# A nanobody loop on the surface of a DUF424 protein

The surface this nanobody covers is built mostly from β-strands, with an exposed stretch of backbone beside a largely hydrophobic patch. It belongs to a DUF424 domain-containing protein from Euryarchaeota.

Target sequence: MEEMRDTMYLKVHRIRGEVMVAVCDSELLGKTFDEGALSLTVEEAFFGEEVATVREVAEALAGASIANMVGEKAVACGIETKCIDGRNILKIDGVPTAQMVRM

Starting nanobody: QLQLVESGGGLVQAGGSLRLSCTASGSVYKMGWFRQGPGKEREFVAYIYTSSGKTYYADSVKGRFTISRDNAKNTLYLQMNSLKSEDTAVYYCAANLEGMPFITVWGKGTRVTVSS

Computed backbone of the complex, before any changes:
Amino acid sequence: MEEMRDTMYLKVHRIRGEVMVAVCDSELLGKTFDEGALSLTVEEAFFGEEVATVREVAEALAGASIANMVGEKAVACGIETKCIDGRNILKIDGVPTAQMVRM
Amino acid sequence: QLQLVESGGGLVQAGGSLRLSCTASGSVYKMGWFRQGPGKEREFVAYIYTSSGKTYYADSVKGRFTISRDNAKNTLYLQMNSLKSEDTAVYYCAANLEGMPFITVWGKGTRVTVSS
């Protein structure tokens, strides 16, 4: 259980020169979170099942044109790599999520 | 923040028609309708993709309901024809944010009652 909480899933989507990275905390995959008018669904098709280390996530975020991060660990990676600002985090049912978009 | 505003619900007799509208306040890549009847779980009705205009329908409404969208007004429509008592439900507009397909925004719903 601790090992799973320390890992993330990473999926890289490449379309026409765009690099979109989807990262989620491993324990969140397949779950749905609801708060008010919003639902967050951590779908396998978008976030994948490929486990990645913090280092691998950081490298993927650095190369991304777009990044979507879900969960405490994934968002922390985004903050540490300066992909996102801590003030631009959306929480849904206590689950933080953030997006980065580069030109 | 994306907001969805539905309208057009009401009381209608079986065999009648009703048109629902939903206006989105921001960019979306997919919009649709769901409904929840008395004592039932929320169920899919129809989707439309904003770029391609491709549509999908639940089997229970095919041939009777038509989903469409005015891109300039960012407004979604559901034309409901040949209404049946089993179509009685709260109809919810739903939208997925551009670039964030994992987040769905829900409207507050508009009530449709089909009387016999």

All structures and binding outcomes here are predictions from a modeled interface, not measurements. Numbering runs sequentially along each chain and follows no antibody scheme.

The binder engages through its third hypervariable loop, CDR3, and the residue just after it. Binder F102, T104 and W106 pair backbone to backbone with target T41, S39 and A37, much as neighboring strands do. Each mutant is compared with the baseline, meaning the best design so far.

## The paired strand and the periphery

T104S probably impairs binding severely, according to the prediction. Binder T104 makes a backbone hydrogen bond with target S39, but with serine the nanobody cannot be placed reliably. Serine keeps the hydroxyl and lacks only a methyl group, so threonine's β-branching may be what holds this segment in an extended, strand-like shape.

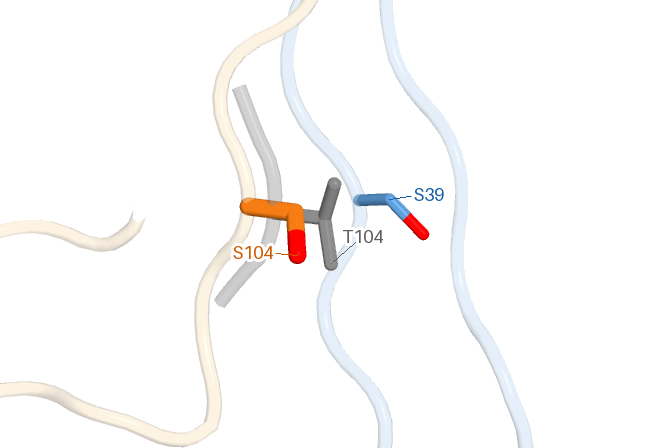
T104S beside target S39, with the old side chain in gray, the new one in orange and the target in blue. These views use one predicted model apiece and draw its polar contacts as dashes; the description keeps to bonds found in a majority of the models.

As far as binding the target goes, V28T is predicted to be roughly neutral. Binder position 28 lies in the CDR1 region, where neither valine nor its similarly shaped, polar replacement makes lasting contact with the target. Valine stays.

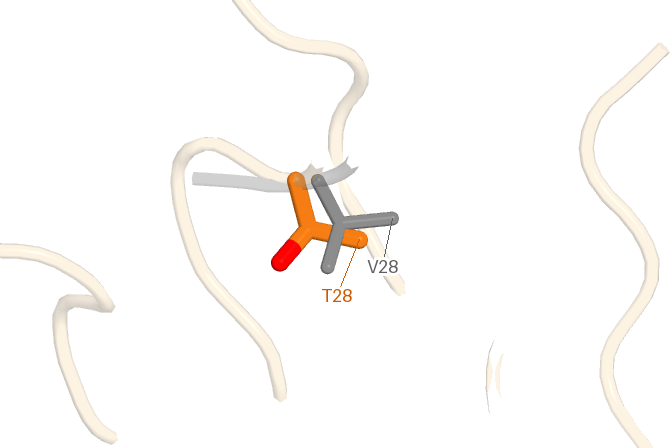
V28T, with no target residue near enough to be drawn.

## The CDR3 loop and the hydrophobic patch

Should M100Q be made, recognition of the target is expected to improve. Both side chains rest against target Q99, and a polar amide may suit that neighbor better than methionine's thioether. No new hydrogen bond appears, however, and binder F102 loses contact with target L40, so the contacts leave the gain unexplained. M100Q joins the baseline.

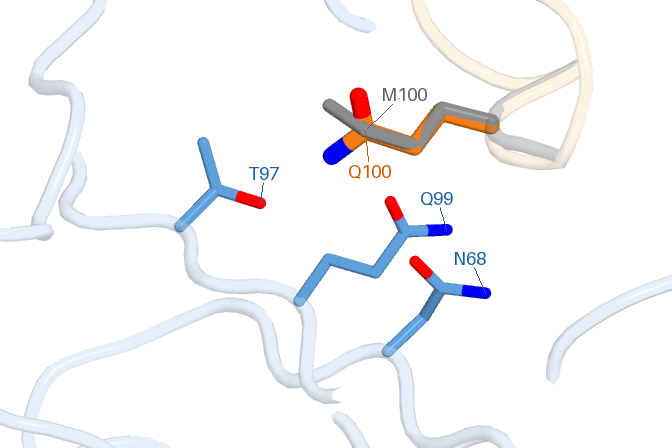
M100Q with target N68, T97 and Q99.

Predicted affinity for the F102L/T104D mutant goes down sharply. In the baseline, binder F102 nestles against target F46, F47, N68 and V70, while T104 pairs with target S39. The mutant has no dependable binding mode. Leucine gives up the aromatic ring and aspartate is a poor strand former, so either or both could be responsible.

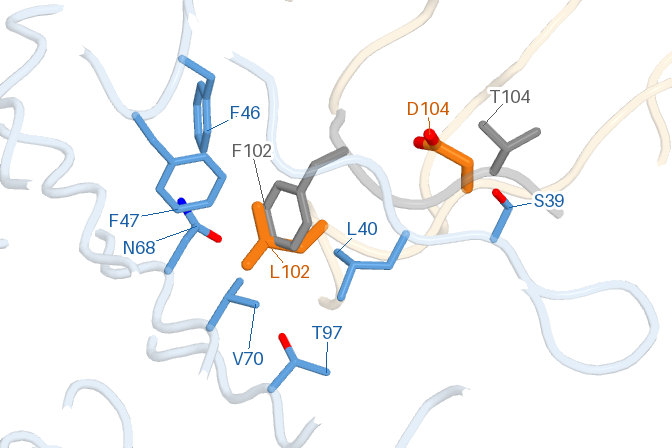
F102L/T104D with target S39, L40, F46, F47, N68, V70 and T97.

G99P probably weakens binding a great deal, as modeled. The backbone of binder G99 hydrogen-bonds to target N68 and Q99 in this baseline, whereas proline merely leans on target Q99. Proline has no backbone NH and a tightly restricted geometry, which plausibly costs those bonds.

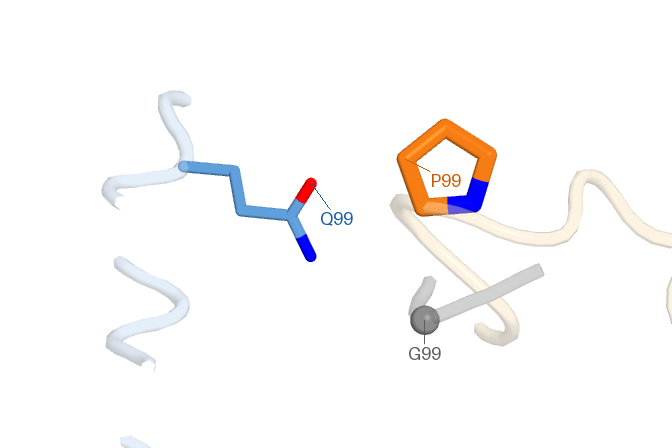
G99P next to target Q99.

For binding to this target, F102N is computed to be strongly detrimental. Asparagine keeps the backbone bond to target T41 and touches target L40 and F47, but the ring's contacts with F46, N68 and V70 are gone. Backbone pairing apparently cannot make up for a small, polar side chain in this greasy site.

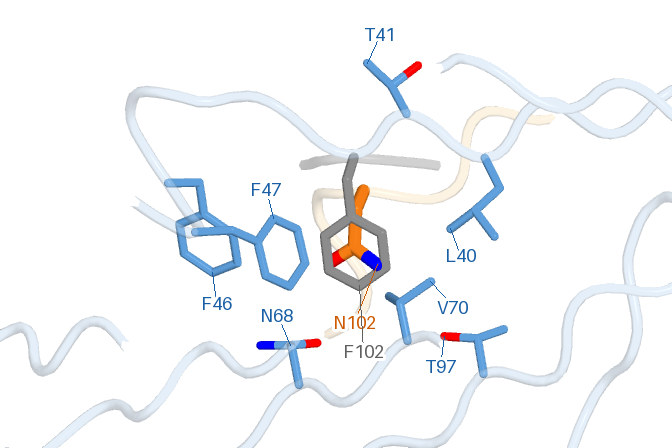
F102N among target L40, T41, F46, F47, N68, V70 and T97.

Should F102Y be made, recognition is predicted to improve. Tyrosine preserves phenylalanine's packing and backbone bond, regains contact with target L40, and adds hydrogen bonds to target N68 and T97. The likely lesson is that this hydrophobic site has polar partners within reach, which a hydroxyl can use without sacrificing the ring. The baseline now carries M100Q/F102Y.

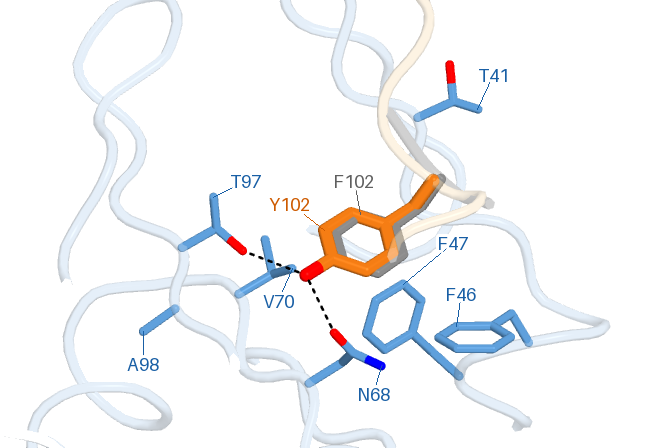
F102Y among target T41, F46, F47, N68, V70, T97 and A98.

## Along the strand and around the ring

Predicted affinity for the I103H/V105L mutant falls steeply. Binder I103 lies against target I92, and V105 against target L38, but the mutant yields no trustworthy arrangement of the two chains. Two β-branched residues leave the paired strand together, and one gives way to a more polar ring. Strand shape and hydrophobic fit may both suffer, though neither mutation is isolated.

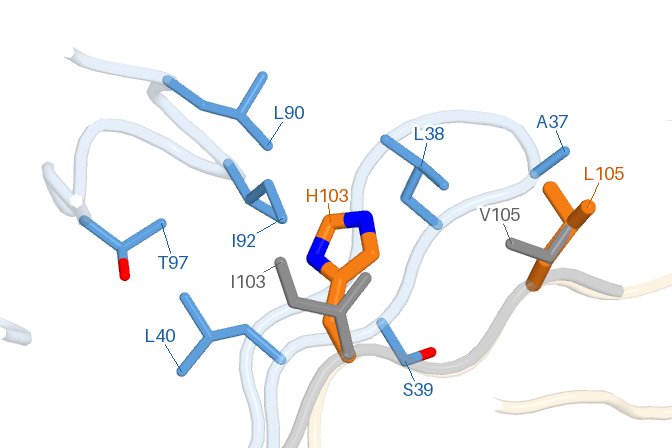
I103H/V105L laid onto the earlier design's pose, with target A37, L38, S39, L40, L90, I92 and T97.

Q100L/P101S is predicted to impair binding greatly. Binder Q100 and P101 ordinarily meet target Q99 and F46, respectively, and with both replaced the nanobody's placement becomes uncertain. Leucine removes a polar amide, while serine removes a ring that both packs and stiffens the loop. Their shares of the loss cannot be separated.

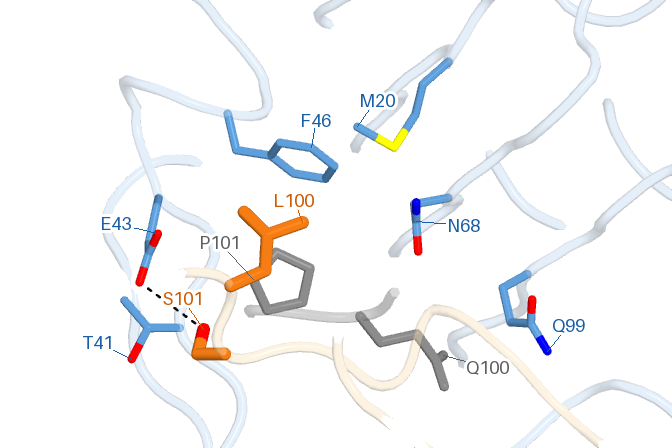
Q100L/P101S with target M20, T41, E43, F46, N68 and Q99.

As far as modeled binding goes, Q100R/Y102F is detrimental. Arginine still lies against target Q99, and phenylalanine keeps all the ring's packing, but the hydrogen bonds from binder position 102 to target N68 and T97 disappear. That fits the earlier advantage of tyrosine, although it leaves arginine's own effect unknown.

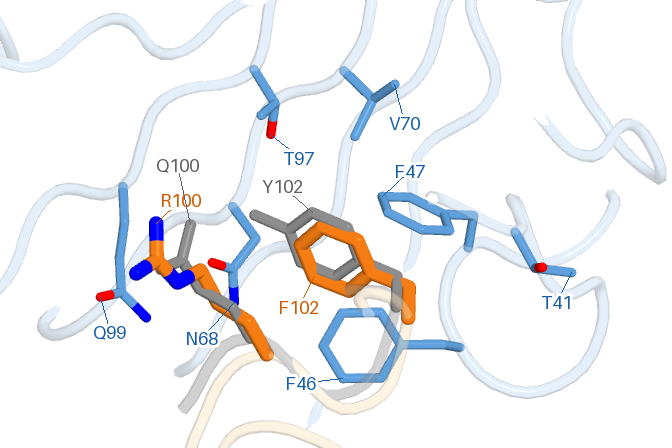
Q100R/Y102F with target T41, F46, F47, N68, V70, T97 and Q99.

Should T104D/V105K be made, recognition is expected to deteriorate badly. The baseline pairs binder T104 with target S39 and sets V105 against target L38, whereas the mutant finds no convincing fit. Aspartate may disfavor the strand, and lysine brings a charge beside a hydrophobic partner. Either could contribute.

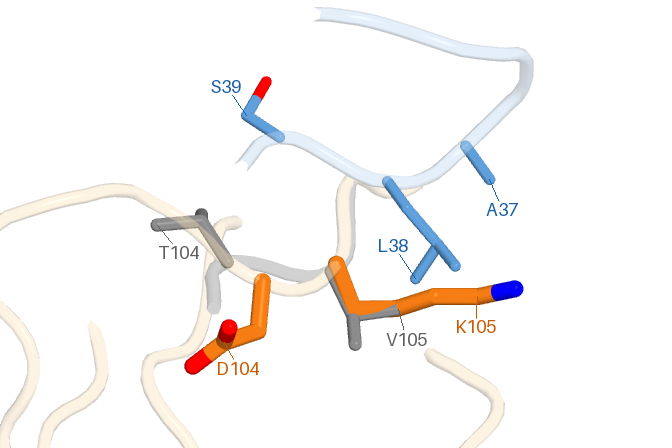
T104D/V105K laid onto the earlier design's pose, with target A37, L38 and S39.

Predicted affinity for the P101N mutant drops a long way. Proline's packing against target F46 gives way to a glancing contact with target E43. The nanobody also shifts, and binder W106 loses its hydrogen bond to target S39. A change felt five residues away suggests that proline helps position the whole segment, besides supplying a nonpolar surface.

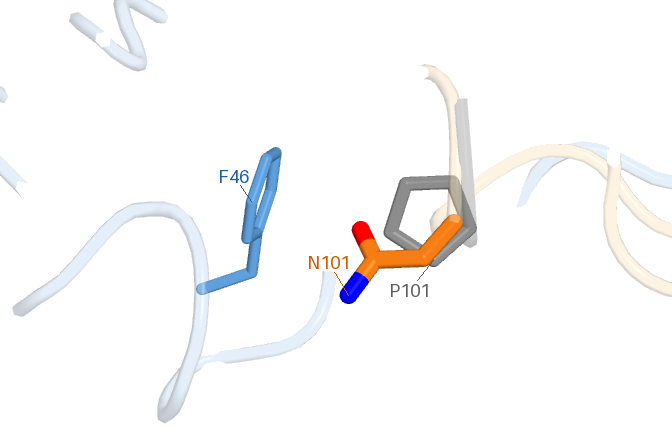
P101N beside target F46.

T104N probably does serious harm to binding, by the computed result. Asparagine retains the backbone bond to target S39, yet binder Y102 loses its contact with target L40 and its hydrogen bond to target T97. Like serine and aspartate, asparagine lacks a β-branch, which supports the idea that threonine shapes the strand and so helps seat its neighbors.

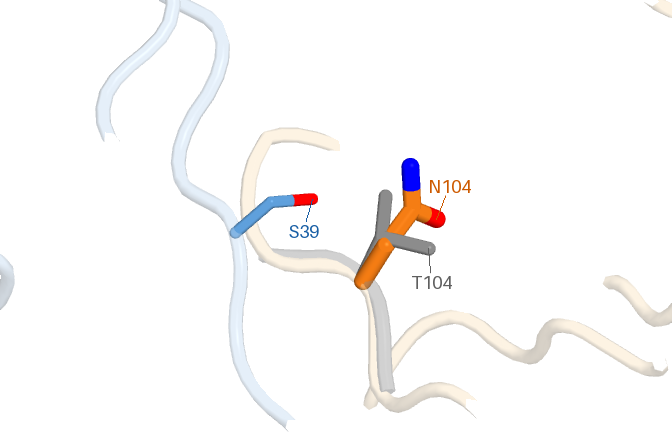
T104N beside target S39.

Where binding is concerned, Y102H is predicted to be detrimental. Histidine holds the backbone bond to target T41 and still meets target L40, F46, F47 and N68. It loses contact with V70, along with the hydrogen bonds to N68 and T97. The smaller ring seems able to occupy the site without matching tyrosine's reach.

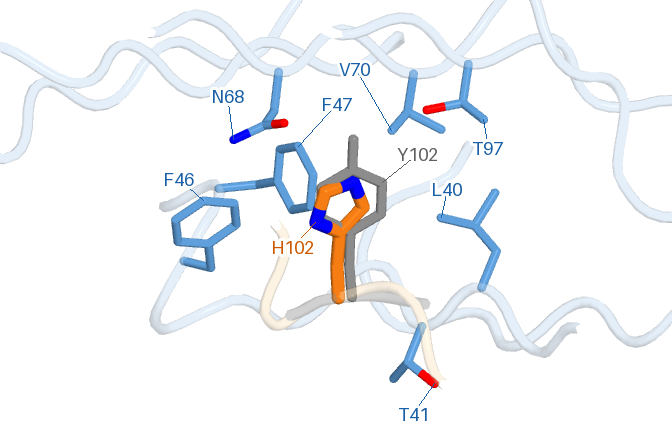
Y102H among target L40, T41, F46, F47, N68, V70 and T97.

## The loop against the target's strands

Should Q100N be made, modeled recognition deteriorates drastically. Binder Q100 rests on target Q99, but shortening it by one methylene leaves no reliable bound structure. Since methionine also supports a complex here, an amide alone is apparently insufficient, and side-chain length or backbone preference may matter.

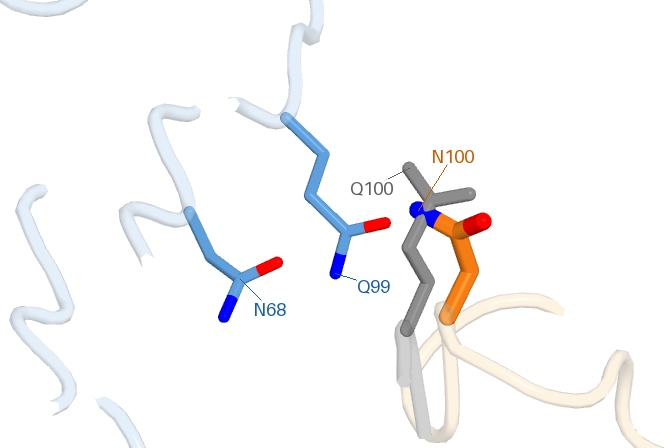
Q100N with target N68 and Q99.

Predicted affinity for the G99Y/I103L mutant goes up. Glycine offers only backbone bonds, whereas binder Y99 spreads over target I15, M20, I66 and M103 and hydrogen-bonds to target R16. It keeps the backbone bond to target N68, though not the one to Q99. Next door, binder E98 gains a salt bridge with target R16.

There are also losses. Binder L103 only grazes target L38, S39, L40, L90 and I92, where isoleucine packs against I92, and binder Y102 gives up its bond to target T97. Covering an additional hydrophobic surface plausibly outweighs these costs, but neither mutation is tested alone, so the credit belongs to the pair. Both are carried forward.

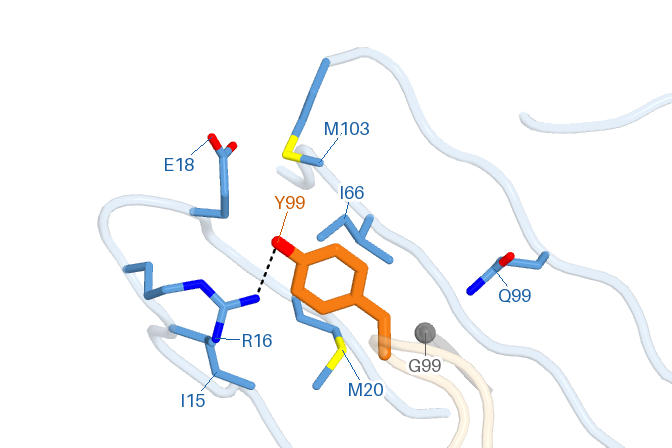
G99Y with target I15, R16, E18, M20, I66, Q99 and M103.

## The whole interface

The best design carries G99Y/M100Q/F102Y/I103L. It is predicted to bind far better than the starting nanobody, and its interface is modeled with confidence.

Final nanobody: QLQLVESGGGLVQAGGSLRLSCTASGSVYKMGWFRQGPGKEREFVAYIYTSSGKTYYADSVKGRFTISRDNAKNTLYLQMNSLKSEDTAVYYCAANLEYQPYLTVWGKGTRVTVSS

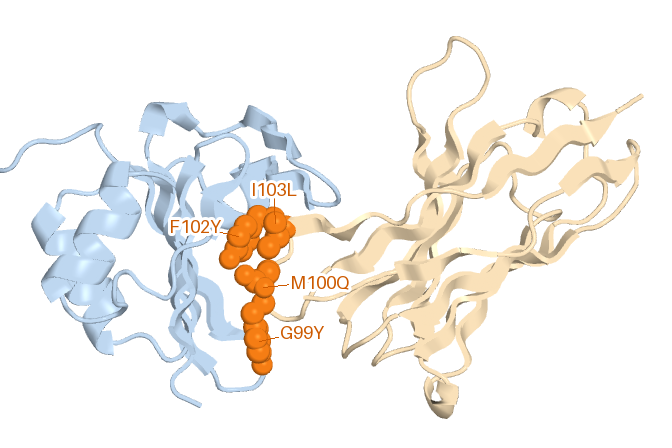
The final complex, with the target in pale blue, the binder in pale orange and side chains that differ from the start as orange spheres.

The predictions favor a binder that pairs its backbone at positions 102, 104 and 106 with target T41, S39 and A37. Position 102 does best with tyrosine, whose ring meets target L40, F46, F47 and V70 and which hydrogen-bonds to target N68. Position 104 prefers β-branched threonine. Binder V105 and W106 supply nonpolar packing against target L38 and A37, although neither is varied alone.

Earlier in the loop, the predictions favor proline at 101 against target F46, and the long, neutral, polar glutamine at 100 against target Q99. They also favor tyrosine at 99 together with leucine at 103, a combination that covers the patch around target I15 and M20 and engages target R16 through binder Y99 and E98.

The changes to avoid, on these predictions, are proline at 99, asparagine at 100, loss of proline at 101, smaller side chains at 102, and serine or asparagine at 104. Charges at 104 and 105, and histidine at 103, are also suspect, though the evidence against them comes only from double mutants.